Substitutions in an antibody against a plant SNARE protein

The target is Novel plant SNARE 13 isoform X4, from Pentapetalae.

Target sequence: MATSLQMSPQVEQILGEIRDNFRFLANGFQRLDKIKDSNRQSKQLEELKDKMVECKRLIKEFDREIKDEEGKNPPEVNKQLNDEKQSMIECAGSKARQGAAR

Starting antibody Fv, numbered sequentially along each chain: VH: EVQLEQSGAELMKPGASVKISCKATGYTLLQEDMEWIKQRPGHSLEWIGEISLKLDYTYYNEKVKGKVTFTADASSNTAYMQLSSLTSEDSAVYYCARSGRPFDYWGQGTTLTVSS VL: DIELTQSPATLSVTPGDSVSLSCRASQSVRQRLHWYQQKSHESPRLLIKYVSQLESGIPSRFSGSGSGTDFTLSINSVETEDFGVYFCQQRKGEPATFGGGTKLDIK

Structure prediction before any mutation:
Amino acid sequence: MATSLQMSPQVEQILGEIRDNFRFLANGFQRLDKIKDSNRQSKQLEELKDKMVECKRLIKEFDREIKDEEGKNPPEVNKQLNDEKQSMIECAGSKARQGAAR
Amino acid sequence: EVQLEQSGAELMKPGASVKISCKATGYTLLQEDMEWIKQRPGHSLEWIGEISLKLDYTYYNEKVKGKVTFTADASSNTAYMQLSSLTSEDSAVYYCARSGRPFDYWGQGTTLTVSS
Amino acid sequence: DIELTQSPATLSVTPGDSVSLSCRASQSVRQRLHWYQQKSHESPRLLIKYVSQLESGIPSRFSGSGSGTDFTLSINSVETEDFGVYFCQQRKGEPATFGGGTKLDIK
Repeated sequence: MATSLQMSPQVEQILGEIRDNFRFLANGFQRLDKIKDSNRQSKQLEELKDKMVECKRLIKEFDREIKDEEGKNPPEVNKQLNDEKQSMIECAGSKARQGAAR
Repeated sequence: EVQLEQSGAELMKPGASVKISCKATGYTLLQEDMEWIKQRPGHSLEWIGEISLKLDYTYYNEKVKGKVTFTADASSNTAYMQLSSLTSEDSAVYYCARSGRPFDYWGQGTTLTVSS
Repeated sequence: DIELTQSPATLSVTPGDSVSLSCRASQSVRQRLHWYQQKSHESPRLLIKYVSQLESGIPSRFSGSGSGTDFTLSINSVETEDFGVYFCQQRKGEPATFGGGTKLDIK
């Protein structure tokens, strides 16, 4: 079953921030679709694009932190952390395409 | 074997723009991010920022915001840094470096001289 | 920005001497402190990563120690090829920053 992923407090905090950013983006794009005023819609889109940049920065910080810790972790934990990183990279790409399509 | 080869020295006038290249061999720019560093005579090294092709992401030190633009060409495995509205404060040696956490390979440097 | 203060600014020694170079951070950088060597007319070269890990190909006379905010680069029995400038660098996740450097000169 799901093993308890052994994450340092630093990795866990960064991952939480990334997940918060993804929730903000998902909710933000959903609200964006309901805005009829083109000026307000453009302002909201700009906020979401700024948040996307922050999300990518956090993914880079996540990558740095798990690399710092590679020697301290079992190989299976490192694989799980790298899989999570890759999943977040793909999700960020999907969200960026959502923004660009608008 | 990893190597970073930068374009040659530049002599420029104030107000002009310049583009410095950094060609990577021995790895691809999709594998590791590229960092850019400035070194003025008599000053320390100053991190300018980074480009990640993997994340389609650029990040700039606040001190150079609006001055610098990073691009890259995956097909030629070459990164670029463009400096605009040049002033004498931009006279420096500029390095590219691979982000192997820390900067494990450096280009040879590109000397930029901005003079009237 | 995390400020790194290196001391001394210049250190004059005779080959064979042992030396220590100091780097102090304005706030904790944990273990994300690295050291570079820059010889005259050359680009920087990575010497030590993560405080104390020697980069491949670096002579064992180089060592690093410290934690948090206080860090030291040590050179046991300086050789003529070691003269140049040494920079510390942090990458805790803010803009990366470098110390002002310590110049190692021949006495």

The structures and outcomes that follow are computed predictions, plausible but never checked by measurement.

Round 1. Q: Is heavy-chain D56G + light-chain R91N an upgrade over the starting design? A: No, it is predicted to be a sideways move. Heavy-chain G56, in CDR-H2, keeps the backbone hydrogen bond to target K56, so that bond needs no aspartate. Light-chain N91, in CDR-L3, removes a positive charge near target R64 but makes no steady contact. Nearby salt bridges rearrange without net benefit. The starting design remains the parent sequence, the best so far.

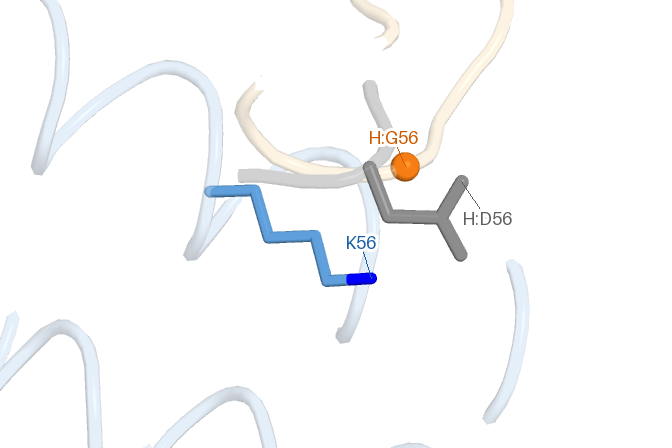
Heavy-chain D56G beside target K56, with the old side chain gray, the new one orange and target residues blue. Dashes in these pictures mark polar contacts in a single prediction; only those that persist from model to model count as bonds in the text.

Round 2. Q: Does the heavy-chain L55F + light-chain Y50N variant bind better or worse than the parent sequence? A: Neither; predicted binding is about the same. In CDR-H2, F55 keeps leucine's packing against target I59, K60 and I89 and reaches D63, but loses the backbone hydrogen bond to K56. In CDR-L2, N50 gives up tyrosine's packing and hydrogen bond with target D68. New salt bridges elsewhere may compensate. Neither substitution is kept.

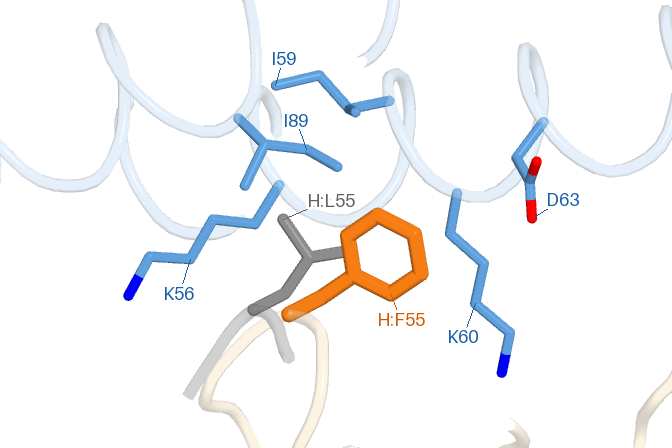
Heavy-chain L55F with target K56, I59, K60, D63 and I89.

Round 3. Q: How would binding shift with heavy-chain D33T + Y57D? A: It would likely weaken sharply, and the parent sequence stands. D33, in CDR-H1, forms a salt bridge with target K60, while Y57, in CDR-H2, lies against target K56, R57 and K60. The variant cannot be placed reliably on the target, so its contacts are unknown. Losing either the charge pair or the ring could be responsible.

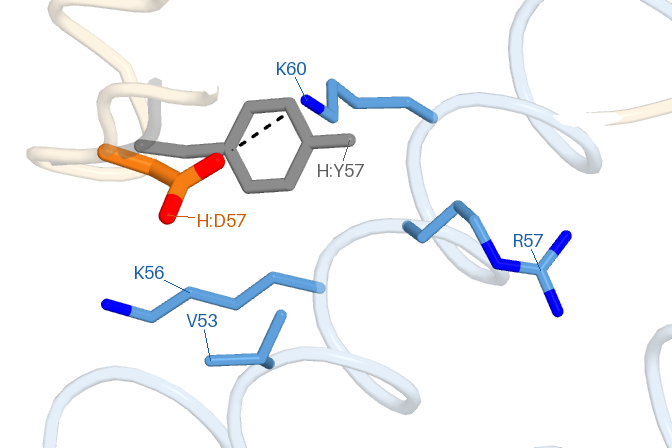
Heavy-chain Y57D with target V53, K56, R57 and K60.

Round 4. Q: After heavy-chain Y57R + R101K, does the antibody bind more or less avidly? A: Far less avidly, the model suggests, and the pair is dropped. R101, in CDR-H3, rests against target R64 and hydrogen-bonds to its backbone despite their like charges. Lysine may not reproduce this, and arginine in place of Y57 would face a positive patch. Both explanations are tentative, since no dependable complex emerges.

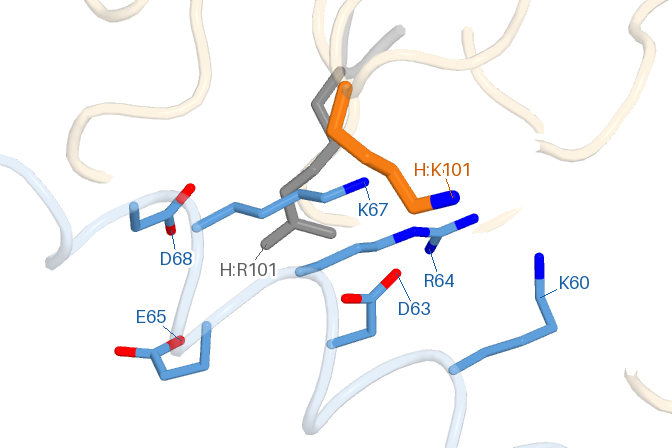
Heavy-chain R101K amid target K60, D63, R64 and K67.

Round 5. Q: Does heavy-chain K54R + Y57E help or hurt? A: It is predicted to hurt badly, so the parent sequence stays. K54, in CDR-H2, lies against target I89 near the like-charged K85, and arginine preserves its charge. Glutamate at 57 might seem suited to the target's lysines and arginine, yet the variant has no trustworthy binding position. Opposite charge apparently cannot stand in for the tyrosine.

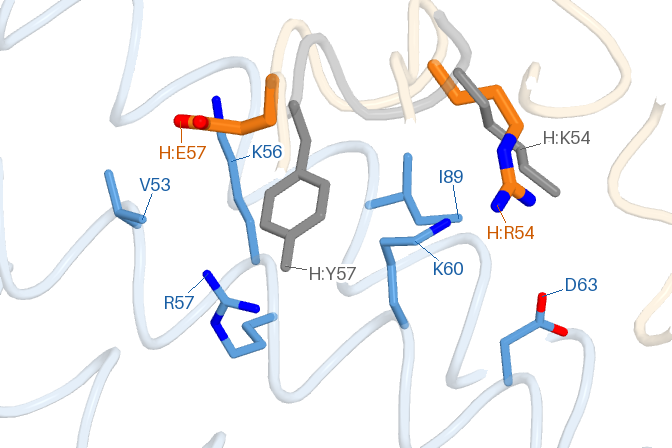
Heavy-chain K54R + Y57E near target K56, R57, K60 and I89.

Round 6. Q: Does heavy-chain K54Y + Y57V damage the interface? A: Yes, binding likely suffers greatly, and both are discarded. Tyrosine replaces the lysine beside target I89, valine offers less surface to target K56, R57 and K60, and placement is again uncertain. Acidic, basic and small hydrophobic replacements for Y57 all accompany large losses. This suggests its broad ring matters, although it is never changed alone.

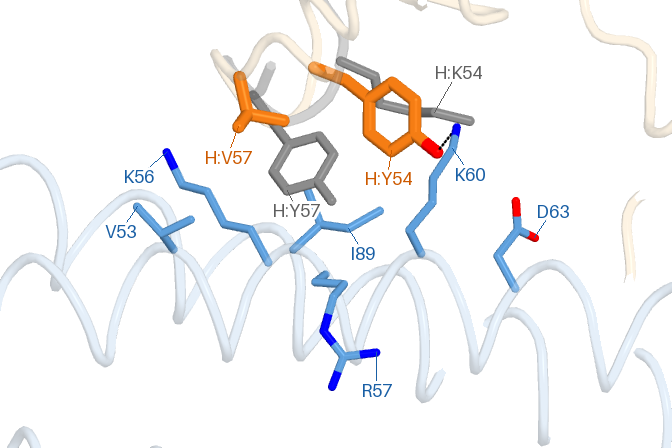
Heavy-chain K54Y + Y57V near target K56, R57, K60 and I89.

Round 7. Q: Is heavy-chain Y59Q + light-chain K92R an upgrade over the parent sequence? A: No, the prediction is a sideways move, and neither is kept. Heavy-chain Y59, in CDR-H2, loses its packing against target R57 on becoming glutamine. Light-chain position 92, in CDR-L3, makes no lasting contact as lysine or arginine. This tyrosine appears more dispensable than heavy-chain Y57.

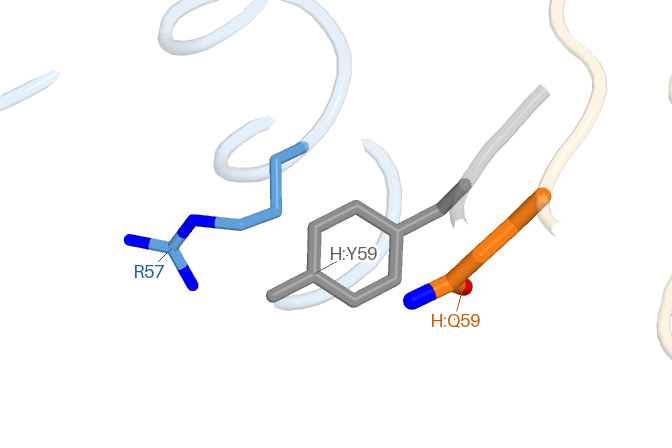
Heavy-chain Y59Q beside target R57.

Round 8. Q: Would the heavy-chain G100D + light-chain K92L variant bind better or worse? A: Better; predicted binding improves, and this becomes the parent sequence. In CDR-H3, glycine has no steady contact, whereas D100 makes a backbone hydrogen bond with target K67. Light-chain L92 only grazes target E61 and R64. Adding an acid and removing a lysine may both suit this lysine- and arginine-rich surface, but their contributions cannot be separated.

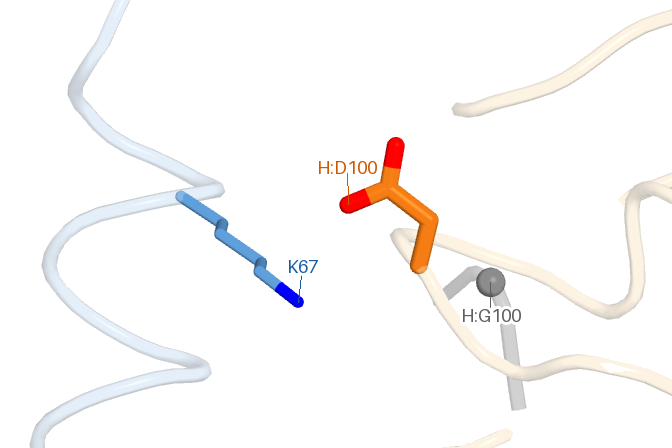
Heavy-chain G100D beside target K67.

Round 9. Q: How would binding shift with heavy-chain S52D + light-chain E94D? A: It would probably strengthen, and both are carried forward. In CDR-H2, S52 has no stable contact, while D52 forms a salt bridge with target K60. In CDR-L3, the shorter D94 preserves the bridge that E94 makes to target R64 in the parent sequence. The added charge pair is a plausible cause, though relief of like-charge contacts at light-chain R32 and R91 may contribute.

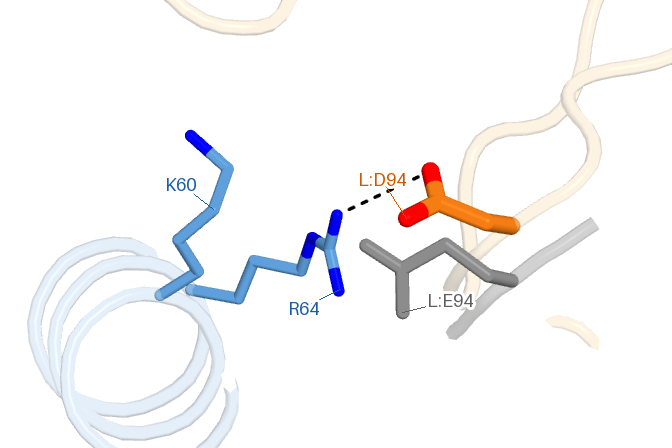
Light-chain E94D with target K60 and R64.

Round 10. Q: After heavy-chain L55F + light-chain Y50R, is binding more or less avid? A: Much less avid, by prediction, so the parent sequence holds. Heavy-chain F55 reaches target A92 and G93 but loses K60 and the backbone hydrogen bond to K56. Light-chain R50 keeps tyrosine's contact with target K67 and adds a salt bridge to D68, while light-chain R32 ends up near the like-charged target R64. Since L55F is tolerated in round 2, any harm from it presumably depends on its surroundings.

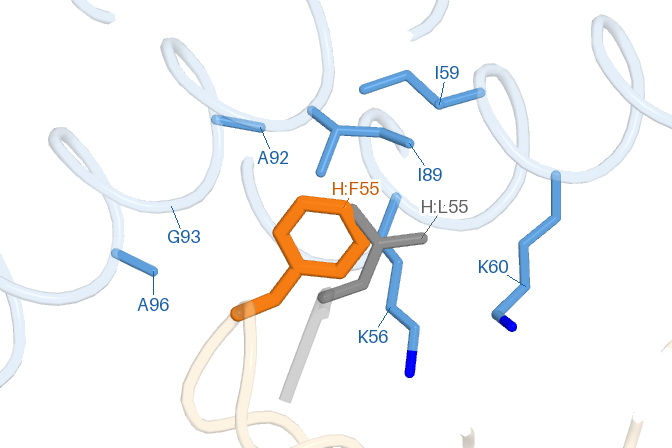
Heavy-chain L55F with target K56, I59, K60, I89, A92 and G93.

Round 11. Q: Does heavy-chain E32H + E50Y help or hurt? A: It is predicted to help, and gives the new parent sequence. Position 32, in CDR-H1, has no persistent contact just before or after the change. In CDR-H2, Y50 trades a salt bridge with target K60 for packing against it. With heavy-chain D33 and D52 already pairing with that lysine, a ring along its side may be worth more than another acid, though E32H could also contribute.

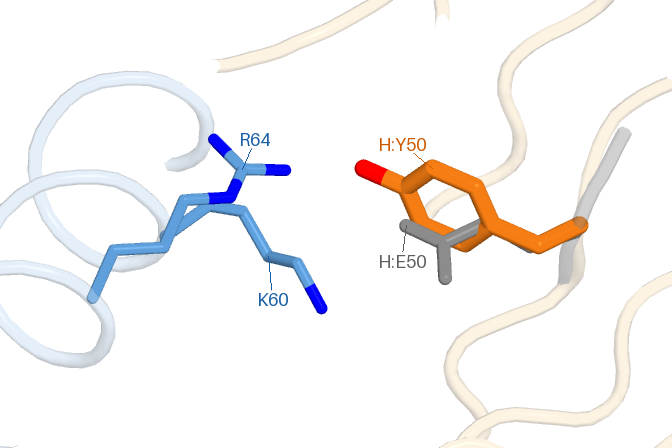
Heavy-chain E50Y with target K60 and R64.

Round 12. Q: Does heavy-chain Q31N + Y50R damage the interface? A: No, binding likely holds, but without a gain neither is kept. Position 31, in CDR-H1, stays out of steady contact. R50 loses the packing against target K60 and puts positive charge near K60 and R64. That looks unfavorable, and heavy-chain Y57 regaining contact with target R57 is only a possible explanation for the tolerance.

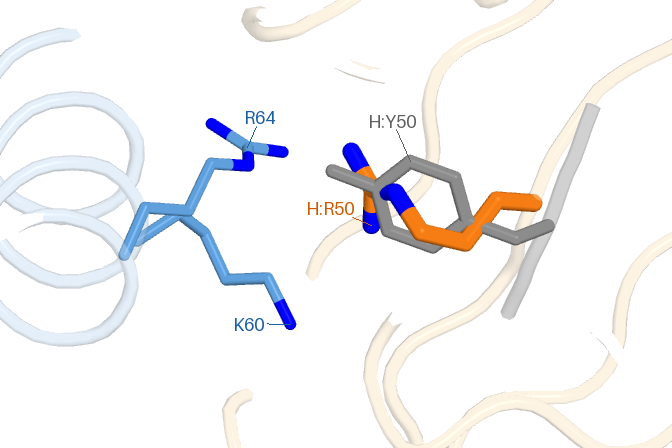
Heavy-chain Y50R with target K60 and R64.

Round 13. Q: Is light-chain G93R + D94P an upgrade over the parent sequence? A: No, it is a predicted downgrade and is set aside. In CDR-L3, G93 brushes target R64, whereas R93 finds no steady partner. P94 only skims R64, where aspartate makes a salt bridge. Losing that bridge is a reasonable explanation, although removing glycine and adding proline could also distort the loop.

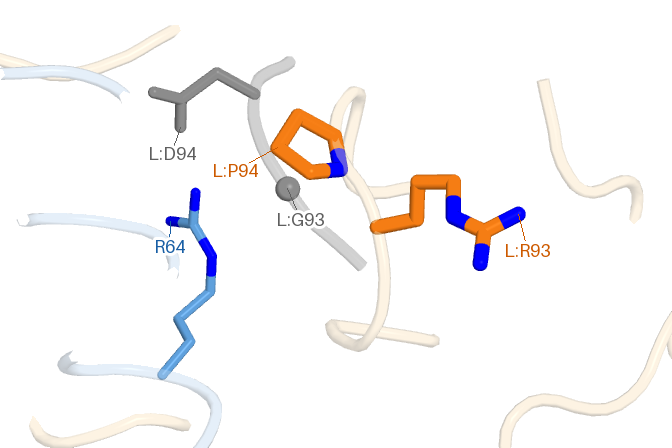
Light-chain G93R + D94P beside target R64.

Round 14. Q: Does the heavy-chain L55F + light-chain R30K variant bind better or worse? A: Worse; predicted binding drops steeply, and the parent sequence stays. Heavy-chain F55 retains leucine's contacts this time, but neighboring D56 loses its backbone hydrogen bond to target K56. In CDR-L1, R30 bridges target E65 and D68, while K30 reaches only E65. Arginine's broad charged tip may span these acids better, but the contacts do not settle which substitution causes so large a loss.

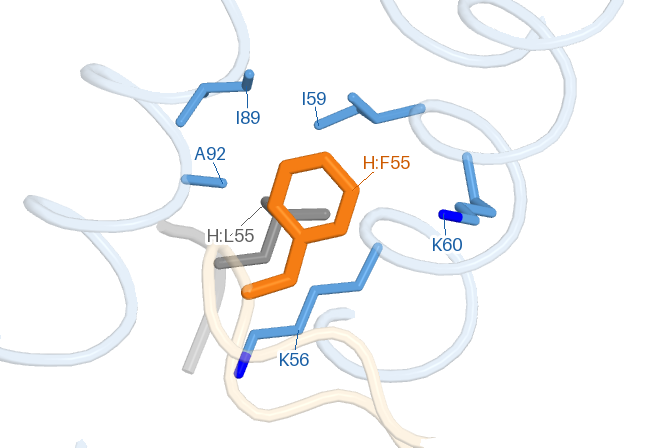
Heavy-chain L55F with target K56, I59, K60, I89 and A92.

Round 15. Q: How would binding shift with heavy-chain Q31N + R101F? A: It would probably strengthen, and this becomes the parent sequence. N31 again has no steady contact. By now R101 forms a salt bridge with target D63 but sits near the positive K67 and K85. F101 instead packs against target D63, R64 and K67, and heavy-chain D100 also settles against K67. An uncharged ring plausibly covers these side chains without repulsion, although R101F is not tested alone.

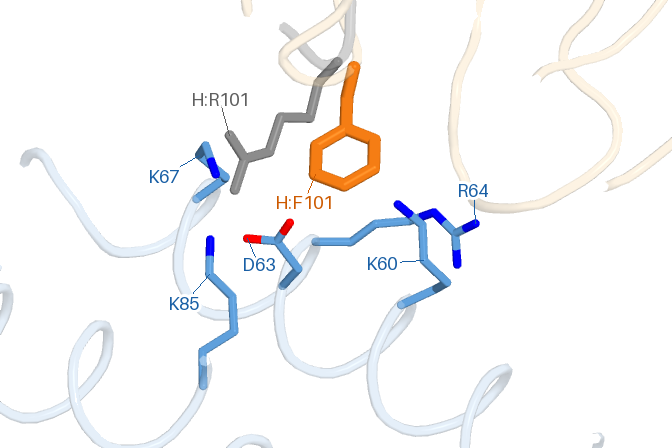
Heavy-chain R101F with target K60, D63, R64, K67 and K85.

Round 16. Q: After heavy-chain D33Y + Y50W, does the antibody bind more or less avidly? A: Far less avidly in the prediction, so both are dropped. Y33 packs against target K60 and hydrogen-bonds to D63, but sacrifices aspartate's salt bridge. W50 contacts K60 as tyrosine does, while heavy-chain L55 loses its hold on that lysine. The larger rings may crowd K60 while depriving it of a charge partner.

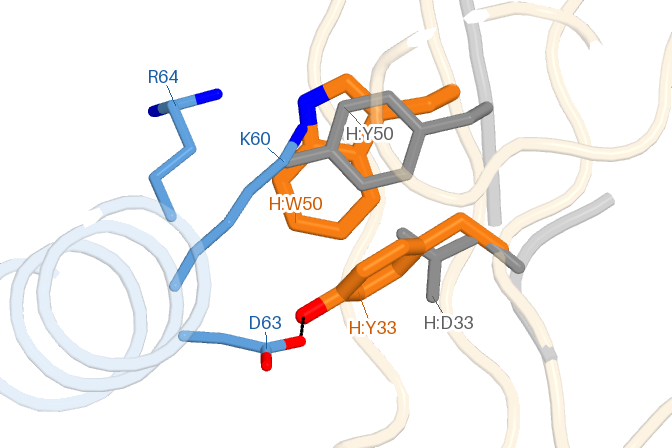
Heavy-chain D33Y + Y50W with target K60, D63 and R64.

Round 17. Q: Does heavy-chain Y50R + light-chain Y50R help or hurt? A: It is expected to hurt severely, and the parent sequence stands. Heavy-chain R50 still contacts target K60, now with like charge, and heavy-chain L55 and Y57 lose their packing there. Light-chain R50 presses against target D68, which tyrosine only brushes, and light-chain R30 loses its bridge to D68. Rounds 10 and 12 cast more suspicion on the light-chain substitution, without isolating it.

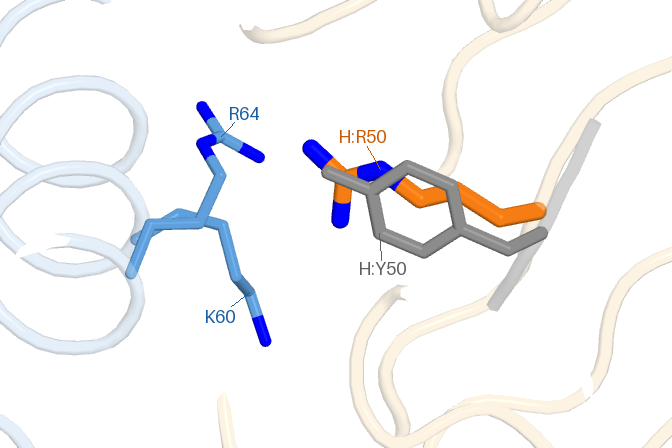
Heavy-chain Y50R with target K60 and R64.

Round 18. Q: Does heavy-chain L55P + light-chain R32K damage the interface? A: Yes, binding likely suffers heavily, and neither is kept. Heavy-chain L55 packs against target K56, I59, K60 and I89 and makes a backbone hydrogen bond to K56. Light-chain R32, in CDR-L1, lies against target R64 and bridges E65 and D68. Proline could bend CDR-H2 and lysine could weaken the bridges, but the modelled complex is too uncertain to tell.

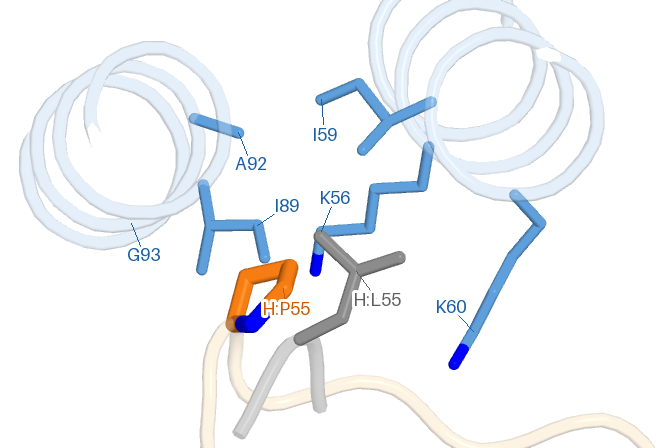
Heavy-chain L55P with target K56, I59, K60, I89, A92 and G93.

The best design comes from round 15 and is predicted to bind far better than the start, with a confidently modelled interface. It carries heavy-chain Q31N + E32H + E50Y + S52D + G100D + R101F and light-chain K92L + E94D.

Final sequence: VH: EVQLEQSGAELMKPGASVKISCKATGYTLLNHDMEWIKQRPGHSLEWIGYIDLKLDYTYYNEKVKGKVTFTADASSNTAYMQLSSLTSEDSAVYYCARSDFPFDYWGQGTTLTVSS VL: DIELTQSPATLSVTPGDSVSLSCRASQSVRQRLHWYQQKSHESPRLLIKYVSQLESGIPSRFSGSGSGTDFTLSINSVETEDFGVYFCQQRLGDPATFGGGTKLDIK

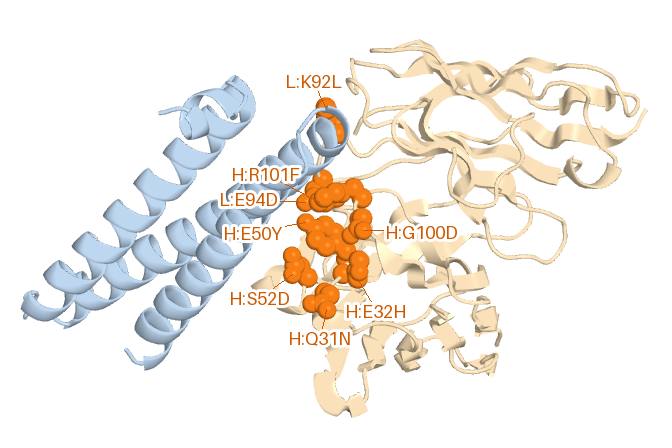
The whole final complex, with the target pale blue, the antibody pale orange and side chains that differ from the start as orange spheres.

On this helical target, the predictions favor combining charge pairs with packing along long, positive side chains. Target K60 takes acids at heavy-chain 33 and 52, flanked by tyrosines at 50 and 57. Heavy-chain L55 supplies aliphatic packing against target I59 and I89, beside the loop's backbone hydrogen bonds to K56. Around target R64 and K67, the favored arrangement is an aromatic ring at heavy-chain 101, with aspartates at heavy-chain 100 and light-chain 94. The acidic target E65 and D68 suit arginines at light-chain 30 and 32.

The predictions argue against replacing heavy-chain Y57 or D33, removing the acid at light-chain 94, swapping the CDR-L1 arginines for lysine, or putting arginine at light-chain 50. Phenylalanine and proline at heavy-chain 55 never accompany a gain. Because every round pairs substitutions, these preferences for individual positions remain inferences.